User: The target is an isochorismatase-like domain-containing protein from Lactobacillales.

Target sequence: MNNELLLVIDIQTGTLAPIIGKDKLINNINALIDFFHEHNAPIIFVQQAGYGAISSKVNKTMDDFITKKSKPNAFTSQEFAQTIEKINRKSVVVTGLMSNACVQHTCKGALANGYSVTLISDAHDSVIKPLRKIYNDRLSKQGATTLTTEEYLARK

Starting minibinder: DLSALELIIKFADYFDEKAPDDFKDYFLFMLFLYHAYRKAKNGPFSPEDLERAFDEFVEDEEDRPYVRLLRRILREFLREQ

Predicted complex (target, then binder):
Amino acid sequence: MNNELLLVIDIQTGTLAPIIGKDKLINNINALIDFFHEHNAPIIFVQQAGYGAISSKVNKTMDDFITKKSKPNAFTSQEFAQTIEKINRKSVVVTGLMSNACVQHTCKGALANGYSVTLISDAHDSVIKPLRKIYNDRLSKQGATTLTTEEYLARK
Amino acid sequence: DLSALELIIKFADYFDEKAPDDFKDYFLFMLFLYHAYRKAKNGPFSPEDLERAFDEFVEDEEDRPYVRLLRRILREFLREQ
Repeated sequence: MNNELLLVIDIQTGTLAPIIGKDKLINNINALIDFFHEHNAPIIFVQQAGYGAISSKVNKTMDDFITKKSKPNAFTSQEFAQTIEKINRKSVVVTGLMSNACVQHTCKGALANGYSVTLISDAHDSVIKPLRKIYNDRLSKQGATTLTTEEYLARK
Repeated sequence: DLSALELIIKFADYFDEKAPDDFKDYFLFMLFLYHAYRKAKNGPFSPEDLERAFDEFVEDEEDRPYVRLLRRILREFLREQ
């Protein structure tokens, strides 16, 4: 936990509404949030402009960071870029919505900016269910490490 | 169907590349892709079917800036197929 930060991407009232099976997604994300809080490790909640408040279903606290973005790749947000640089961790653990969009583009952005990327394979999702598996495979080939929530928590 | 899902994914990637930097209607775009995906599960799905799915999705909202943008990018994509 000494070099990791958790990204929770776009888990908001507007983005979560159409997701089928969202309870399992939220449970996995909250297990990771709780784990990071227990270890005093940083969390950034990324908020897409125009899609509502960060969902009350996630275990966010006042000590967690919140940054806004208007494009899929969070690194295009100056607020996000400044926050993640200030946090000064070299490994990002990625969760959120949606697998093929903001999750993919932020993973690629993190890799391009020199971060090690761990994509939690069952803690991101899409309205099109096959895309989760497809993008787990694609991003792994592009340099991300993929682990399930259980595998990640068991290793630590 | 893999080929139909592959077409939808190709368009999604194309749109992500071509959309302007200030695009705000990403959620509506995802709902369109979902509509197309549901049609693709119900039978053969060609590039012409993707455009039909879009026409169904936008129905009475043709004059909205989002709709005009998505239609323009979709038509550019389809010409390249």

Structures and binding effects alike are computed in silico, not measured.

Does I9V in the binder improve binding, or is it a liability?

Reply: Neither; it's predicted to be neutral. Ile9, in helix 1, rests against the target's Leu131 and Ile134. The shorter valine only grazes that patch, apparently at little cost. The starting design remains the current lead.

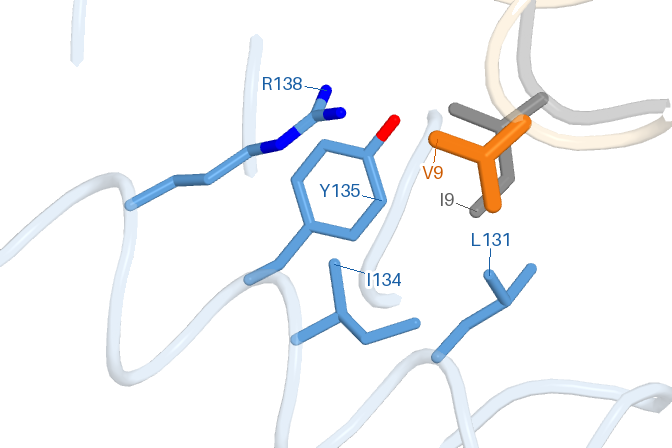
I9V near target Leu131, Ile134, Tyr135 and Arg138, with the old side chain gray, the new one orange and target residues blue. Dashes in these pictures mark polar contacts in a single prediction; the text counts only contacts that most of the models share.

User: How would L33W change the binder's engagement with the target?

Reply: It weakens predicted engagement, so Leu33 stays. This helix 2 leucine brushes the target's Ile128, while the tryptophan variant has no reliably modelled binding position. The large indole may not fit there.

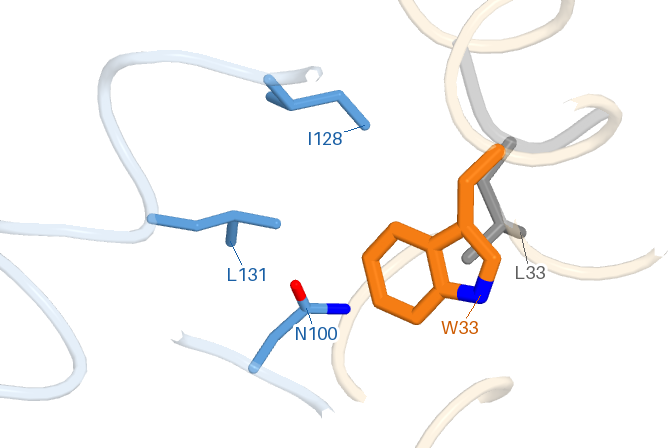
L33W with target Asn100, Ile128 and Leu131.

User: True or false: L7R with Y26L strengthens binding.

Reply: False; predicted binding is essentially unchanged, and neither is kept. Position 7, in helix 1, makes no lasting target contact either way. In helix 2, Tyr26 meets the target's Ala101 and forms a backbone hydrogen bond with its Tyr51. Leu26 leans on target Pro72 instead, while binder Asp25 gains a hydrogen bond to Tyr51, possibly compensating.

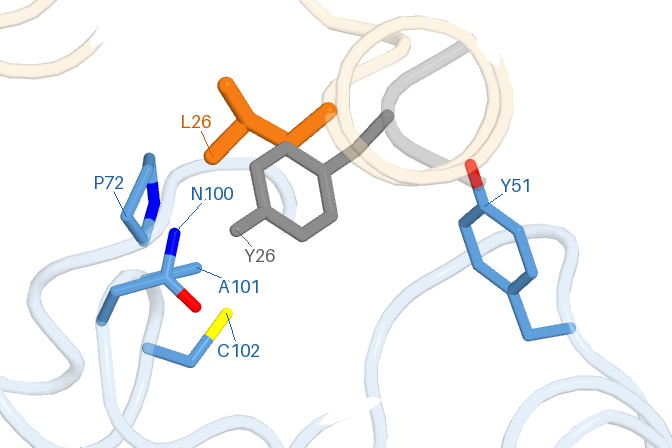
Y26L with target Tyr51, Pro72 and Ala101.

User: Is M30N something I'd regret ordering, binding-wise?

Reply: No, it's predicted to improve binding, and it joins the current lead. Asparagine keeps this helix 2 position against target Met98 and adds a hydrogen bond to target Asn100. That polar pairing may help here, although binder Asp16 loses its packing against His105 and binder Phe27 its backbone bond to Tyr51.

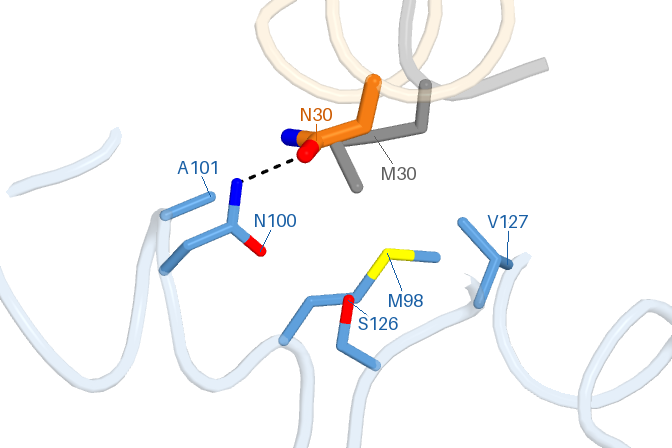
M30N with target Met98, Asn100 and Ala101.

User: If Y66E were made, would you call the result a stronger or weaker binder?

Reply: Weaker, by prediction, so Tyr66 stays. Neither residue at this helix 4 position holds a target contact, and binder Ile9 even gains packing against target Ile134. The contacts don't explain the decline.

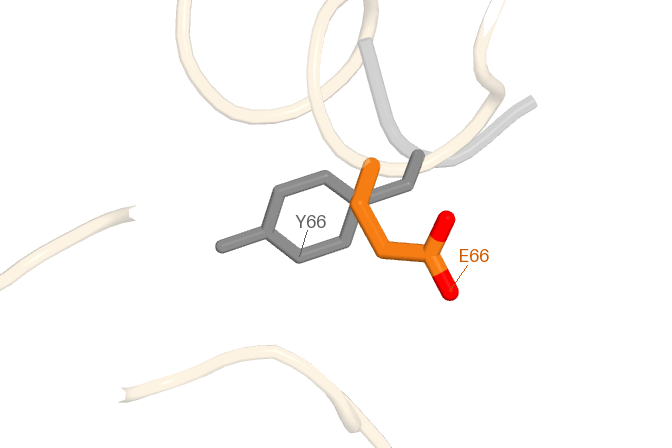
Y66E, with no target residue close enough to draw.

User: After L33R, does the binder attach better than before?

Reply: No, it's predicted to attach far less well, and the substitution is dropped. Leu33 lightly touches the target's Asn100 and Ile128; with arginine, no dependable arrangement of the complex emerges. A long, charged side chain may be hard to accommodate beside nonpolar Ile128.

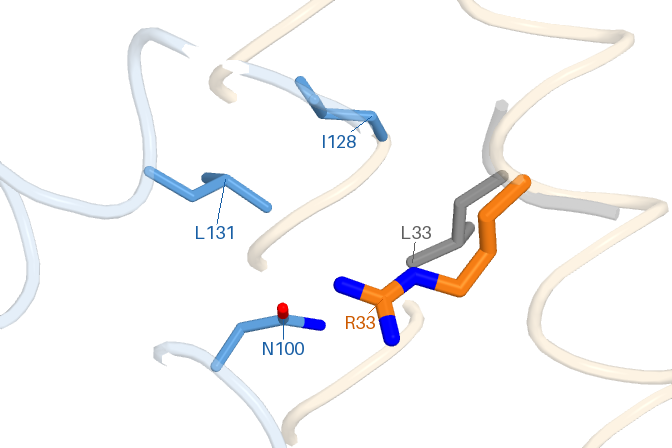
L33R with target Asn100, Ile128 and Leu131.

User: Does P20G improve binding, or is it a liability?

Reply: It improves predicted binding and is carried forward. Neither proline nor glycine at this loop position steadily touches the target, so contacts offer no explanation. Glycine's backbone freedom might let the neighboring helices settle more comfortably.

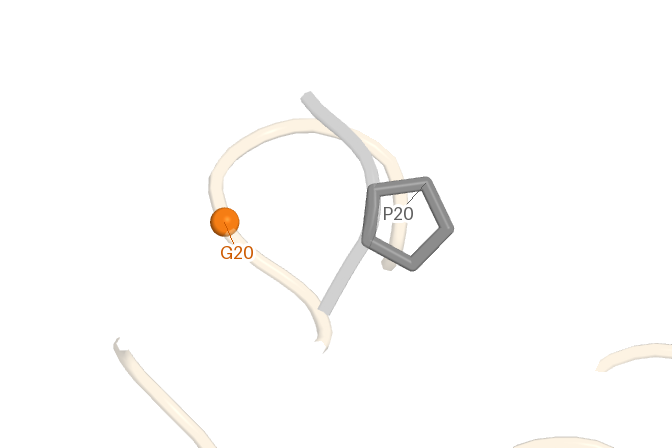
P20G, with the old binder laid onto the new pose and no target residue near enough to draw.

User: How would F27E with L28F change engagement?

Reply: The pair greatly weakens predicted engagement and is discarded. In helix 2, Phe27 nestles among the target's Thr15, Pro18, Tyr51 and Met98. Glutamate retains only Tyr51, through packing and a backbone hydrogen bond, while position 28 loses its faint touch on that residue. Binder Asp16 also loses a hydrogen bond to target Gln104. Putting a charge on a largely nonpolar patch is a plausible cause, but this step doesn't separate the substitutions.

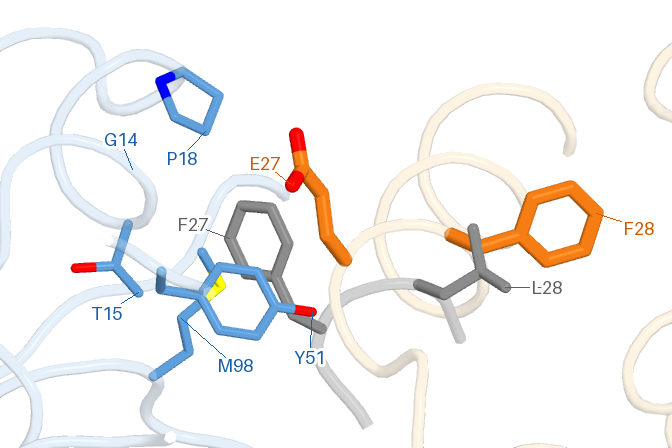
F27E and L28F with target Thr15, Pro18, Tyr51 and Met98.

User: True or false: L33F strengthens binding.

Reply: False; modelled binding gets much weaker, so leucine stays. Phenylalanine still skims target Ile128 but no longer Asn100, and binder Asp16 and Asp21 gain contacts elsewhere. That hardly explains so large a drop. Together with tryptophan and arginine, though, it suggests little room for anything larger than leucine.

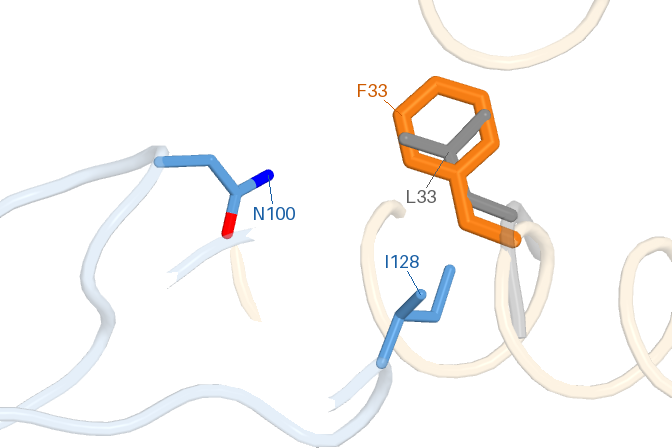
L33F with target Asn100 and Ile128.

User: Would I regret ordering Y34G?

Reply: Not really; predicted binding is about the same, though the current lead keeps Tyr34. Its ring, on helix 2, lies against the target's Val127 and Ile128, which glycine scarcely reaches. That packing appears dispensable.

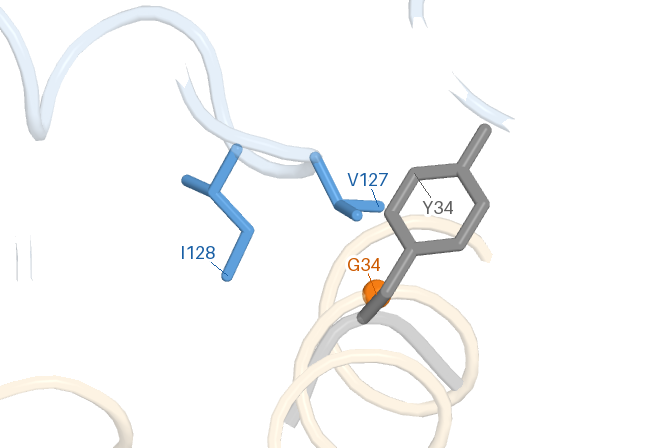
Y34G with target Val127 and Ile128.

User: With F23W and N30F, would you call the binder stronger or weaker?

Reply: Much weaker in the prediction, so neither is adopted. Loop residue 23 shifts its glancing contact from target Pro72 to Tyr51 and Ser70. Phe30 covers the target's Met98, Asn100 and Ala101 but cannot make asparagine's side-chain hydrogen bond. Binder Asp16 and Asp25 lose their bonds to Gln104 and Tyr51, although other contacts form. Added bulk may shift the binder, and either substitution could be responsible.

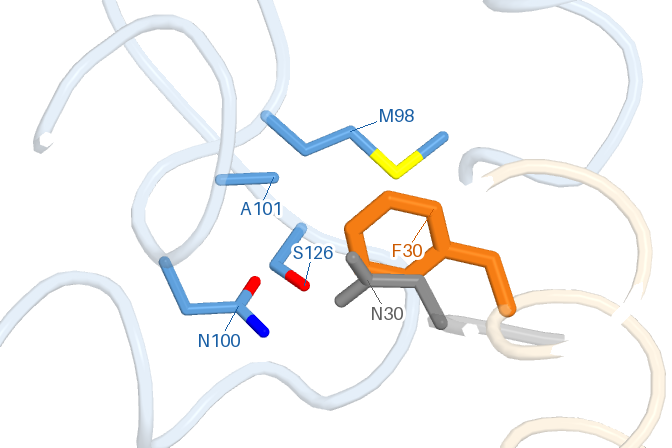
N30F with target Met98, Asn100 and Ala101.

User: After D16G, does the binder attach better?

Reply: No, it's expected to attach far less well, and Asp16 stays. This helix 1 aspartate hydrogen-bonds to target Gln104. Glycine makes no stable contact, and binder Tyr26 also comes away from target Ala101. The missing polar link probably matters, and glycine may loosen the helix too.

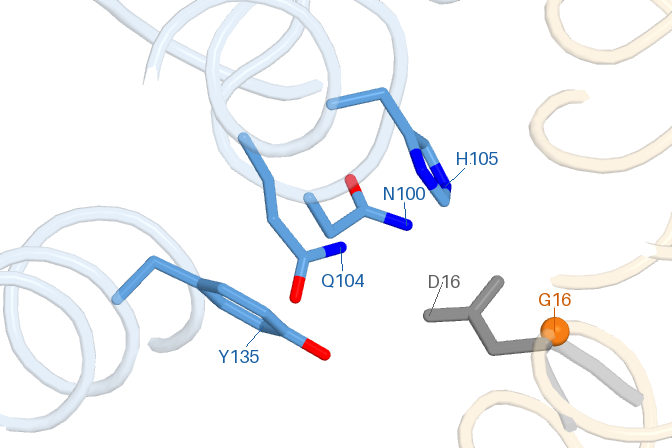
D16G with target Gln104 and His105.

User: Does D16L improve binding, or is it a liability?

Reply: It's a predicted liability, though milder than glycine, and isn't kept. Leucine trades the bond to target Gln104 for packing against Ala101 and His105. Among other shifts, binder Asp25 loses its bond to target Tyr51. Nonpolar contact seems to replace only part of what aspartate provides.

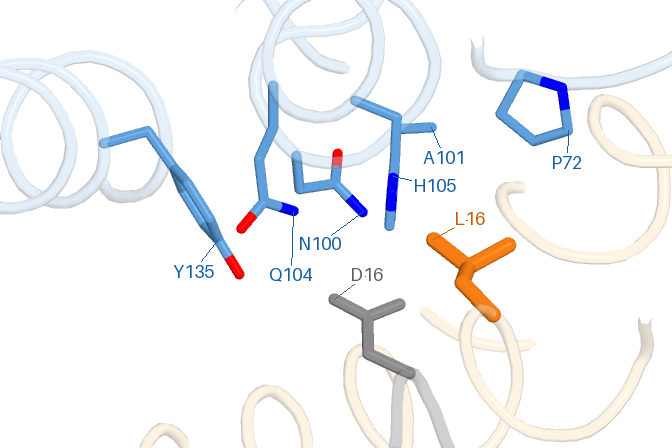
D16L with target Ala101, Gln104 and His105.

User: How would D16R with D21F change engagement?

Reply: Predicted engagement weakens sharply, so both aspartates stay. In the current lead, Asp16 bonds to target Gln104, and loop residue Asp21 loosely borders the target around Lys71 and Pro72. The variant can't be placed with confidence, leaving its contacts unknown. Either the charge reversal or the new aromatic bulk could be at fault.

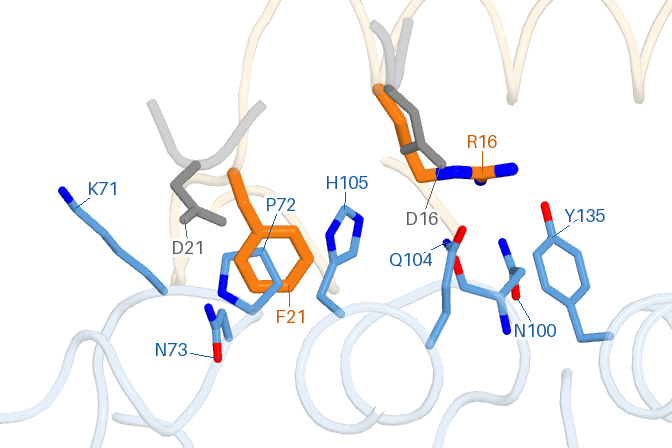
D16R and D21F laid onto the earlier design's pose, with target Lys71, Pro72, Gln104 and His105.

User: True or false: D13Y with Y34D strengthens binding.

Reply: False; computed binding gets much weaker, and the pair is dropped. In helix 1, Asp13 forms a salt bridge with target Arg138. Tyrosine lies against Ile134, Tyr135 and Arg138 but has no charge to offer. Binder Asp34 keeps contact with target Val127 and loses Ile128. The lost salt bridge may hurt, as may a carboxylate beside nonpolar residues, something the glycine at 34 doesn't test.

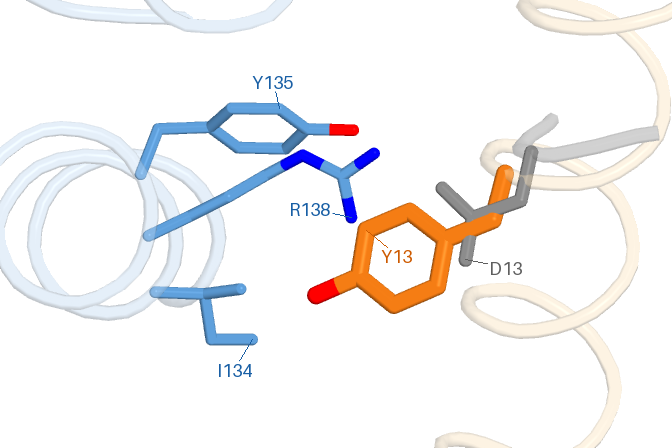
D13Y with target Ile134, Tyr135 and Arg138.

User: Is L5A something I'd regret ordering?

Reply: Probably; predicted binding gets far worse, so Leu5 stays. It sits against target Pro130 near the start of helix 1, and alanine loses that contact. The binder's hydrogen bonds to target Gln104 and Tyr51 also disappear, suggesting that this leucine helps seat the wider interface.

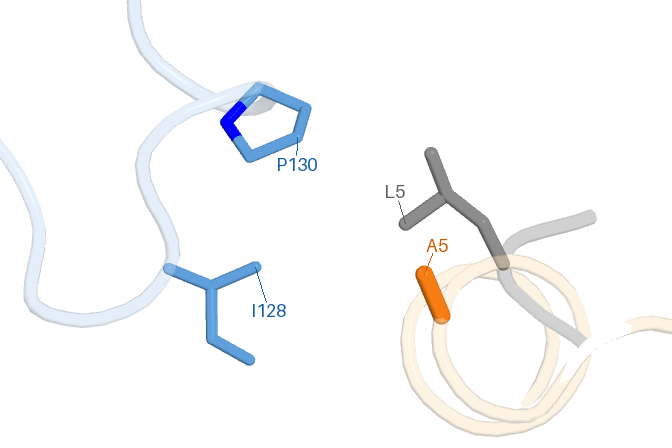
L5A with target Ile128 and Pro130.

User: If N30M were made, would the binder be stronger or weaker?

Reply: Neither; it's predicted to be comparable, and Asn30 stays. Methionine gives up the hydrogen bond to target Asn100 but fits against Met98, Asn100 and Ala101, while binder Asp16 regains packing with His105. Asparagine's earlier advantage thus seems to depend on context: with Gly20 present, flexible packing may serve equally well.

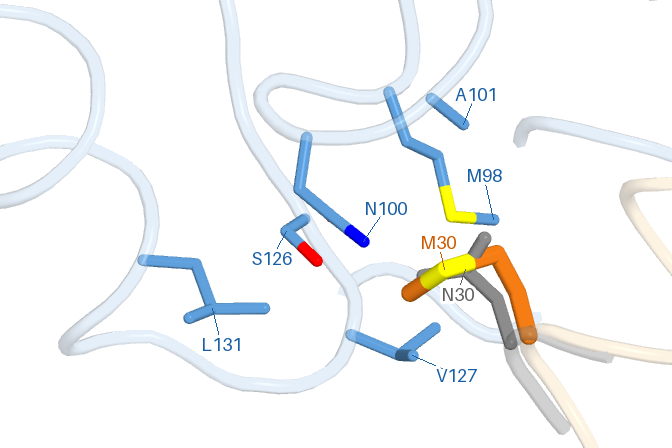
N30M with target Met98, Asn100 and Ala101.

User: After A19R with F23A, does the binder attach better than before?

Reply: Yes, it's predicted to attach far better, and both enter the current lead. Position 19, in helix 1, has no persistent target contact before or after. In the loop, Phe23 grazes target Pro72, and Ala23 grazes Ser70 and Pro72. Elsewhere, binder Tyr26 gains a hydrogen bond to the backbone of target Asn100, and Leu33 takes over from Tyr34 against target Ile128. Helix 2 may be seated better, but neither substitution can be credited alone.

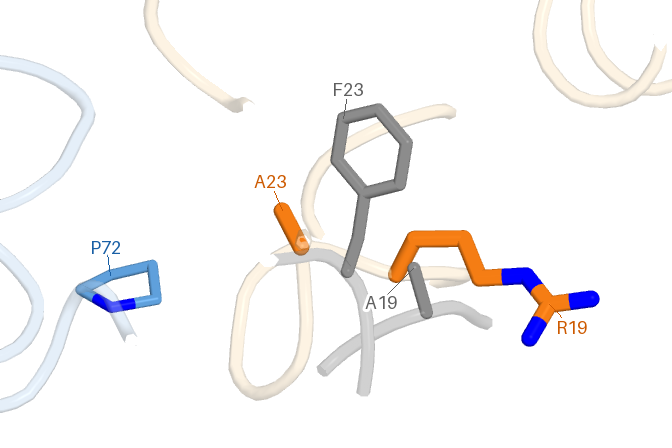
A19R and F23A with target Pro72.

User: Which design comes out best overall?

Reply: The one carrying A19R, P20G, F23A and M30N. It is predicted to bind far better than the start, with a confidently modelled interface.

Final sequence: DLSALELIIKFADYFDEKRGDDAKDYFLFNLFLYHAYRKAKNGPFSPEDLERAFDEFVEDEEDRPYVRLLRRILREFLREQ

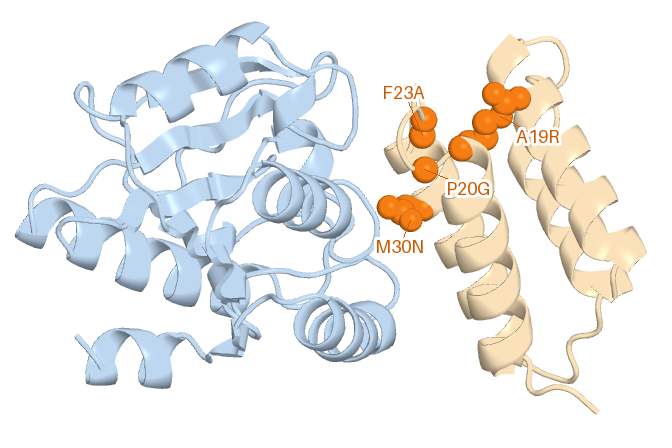
The whole final complex, with the target pale blue, the binder pale orange and side chains that differ from the start as orange spheres.

User: What does this target want from a binder?

Reply: On binder helix 1, the predictions favor leucine at 5 against target Pro130 and aspartate at 16, hydrogen-bonding to Gln104 and His105. Isoleucine or valine serves at 9, near Leu131 and Ile134. Aspartate at 13, paired with Arg138, looks worth keeping, though the evidence is a double substitution.

On helix 2, they favor phenylalanine at 27 on the target's Thr15, Pro18, Tyr51 and Met98 patch, with the same caveat. Position 30 suits asparagine or methionine beside Met98 and Asn100, and 33 suits leucine beside Ile128. The binder's tyrosines at 26 and 34 appear more negotiable, at least in earlier leads. Around the connecting loop, the predictions favor Gly20, and Arg19 together with Ala23.

They argue against enlarging residue 33, trimming Leu5 to alanine, replacing Asp16, or putting glutamate at 66, even though that position makes no steady contact with the target.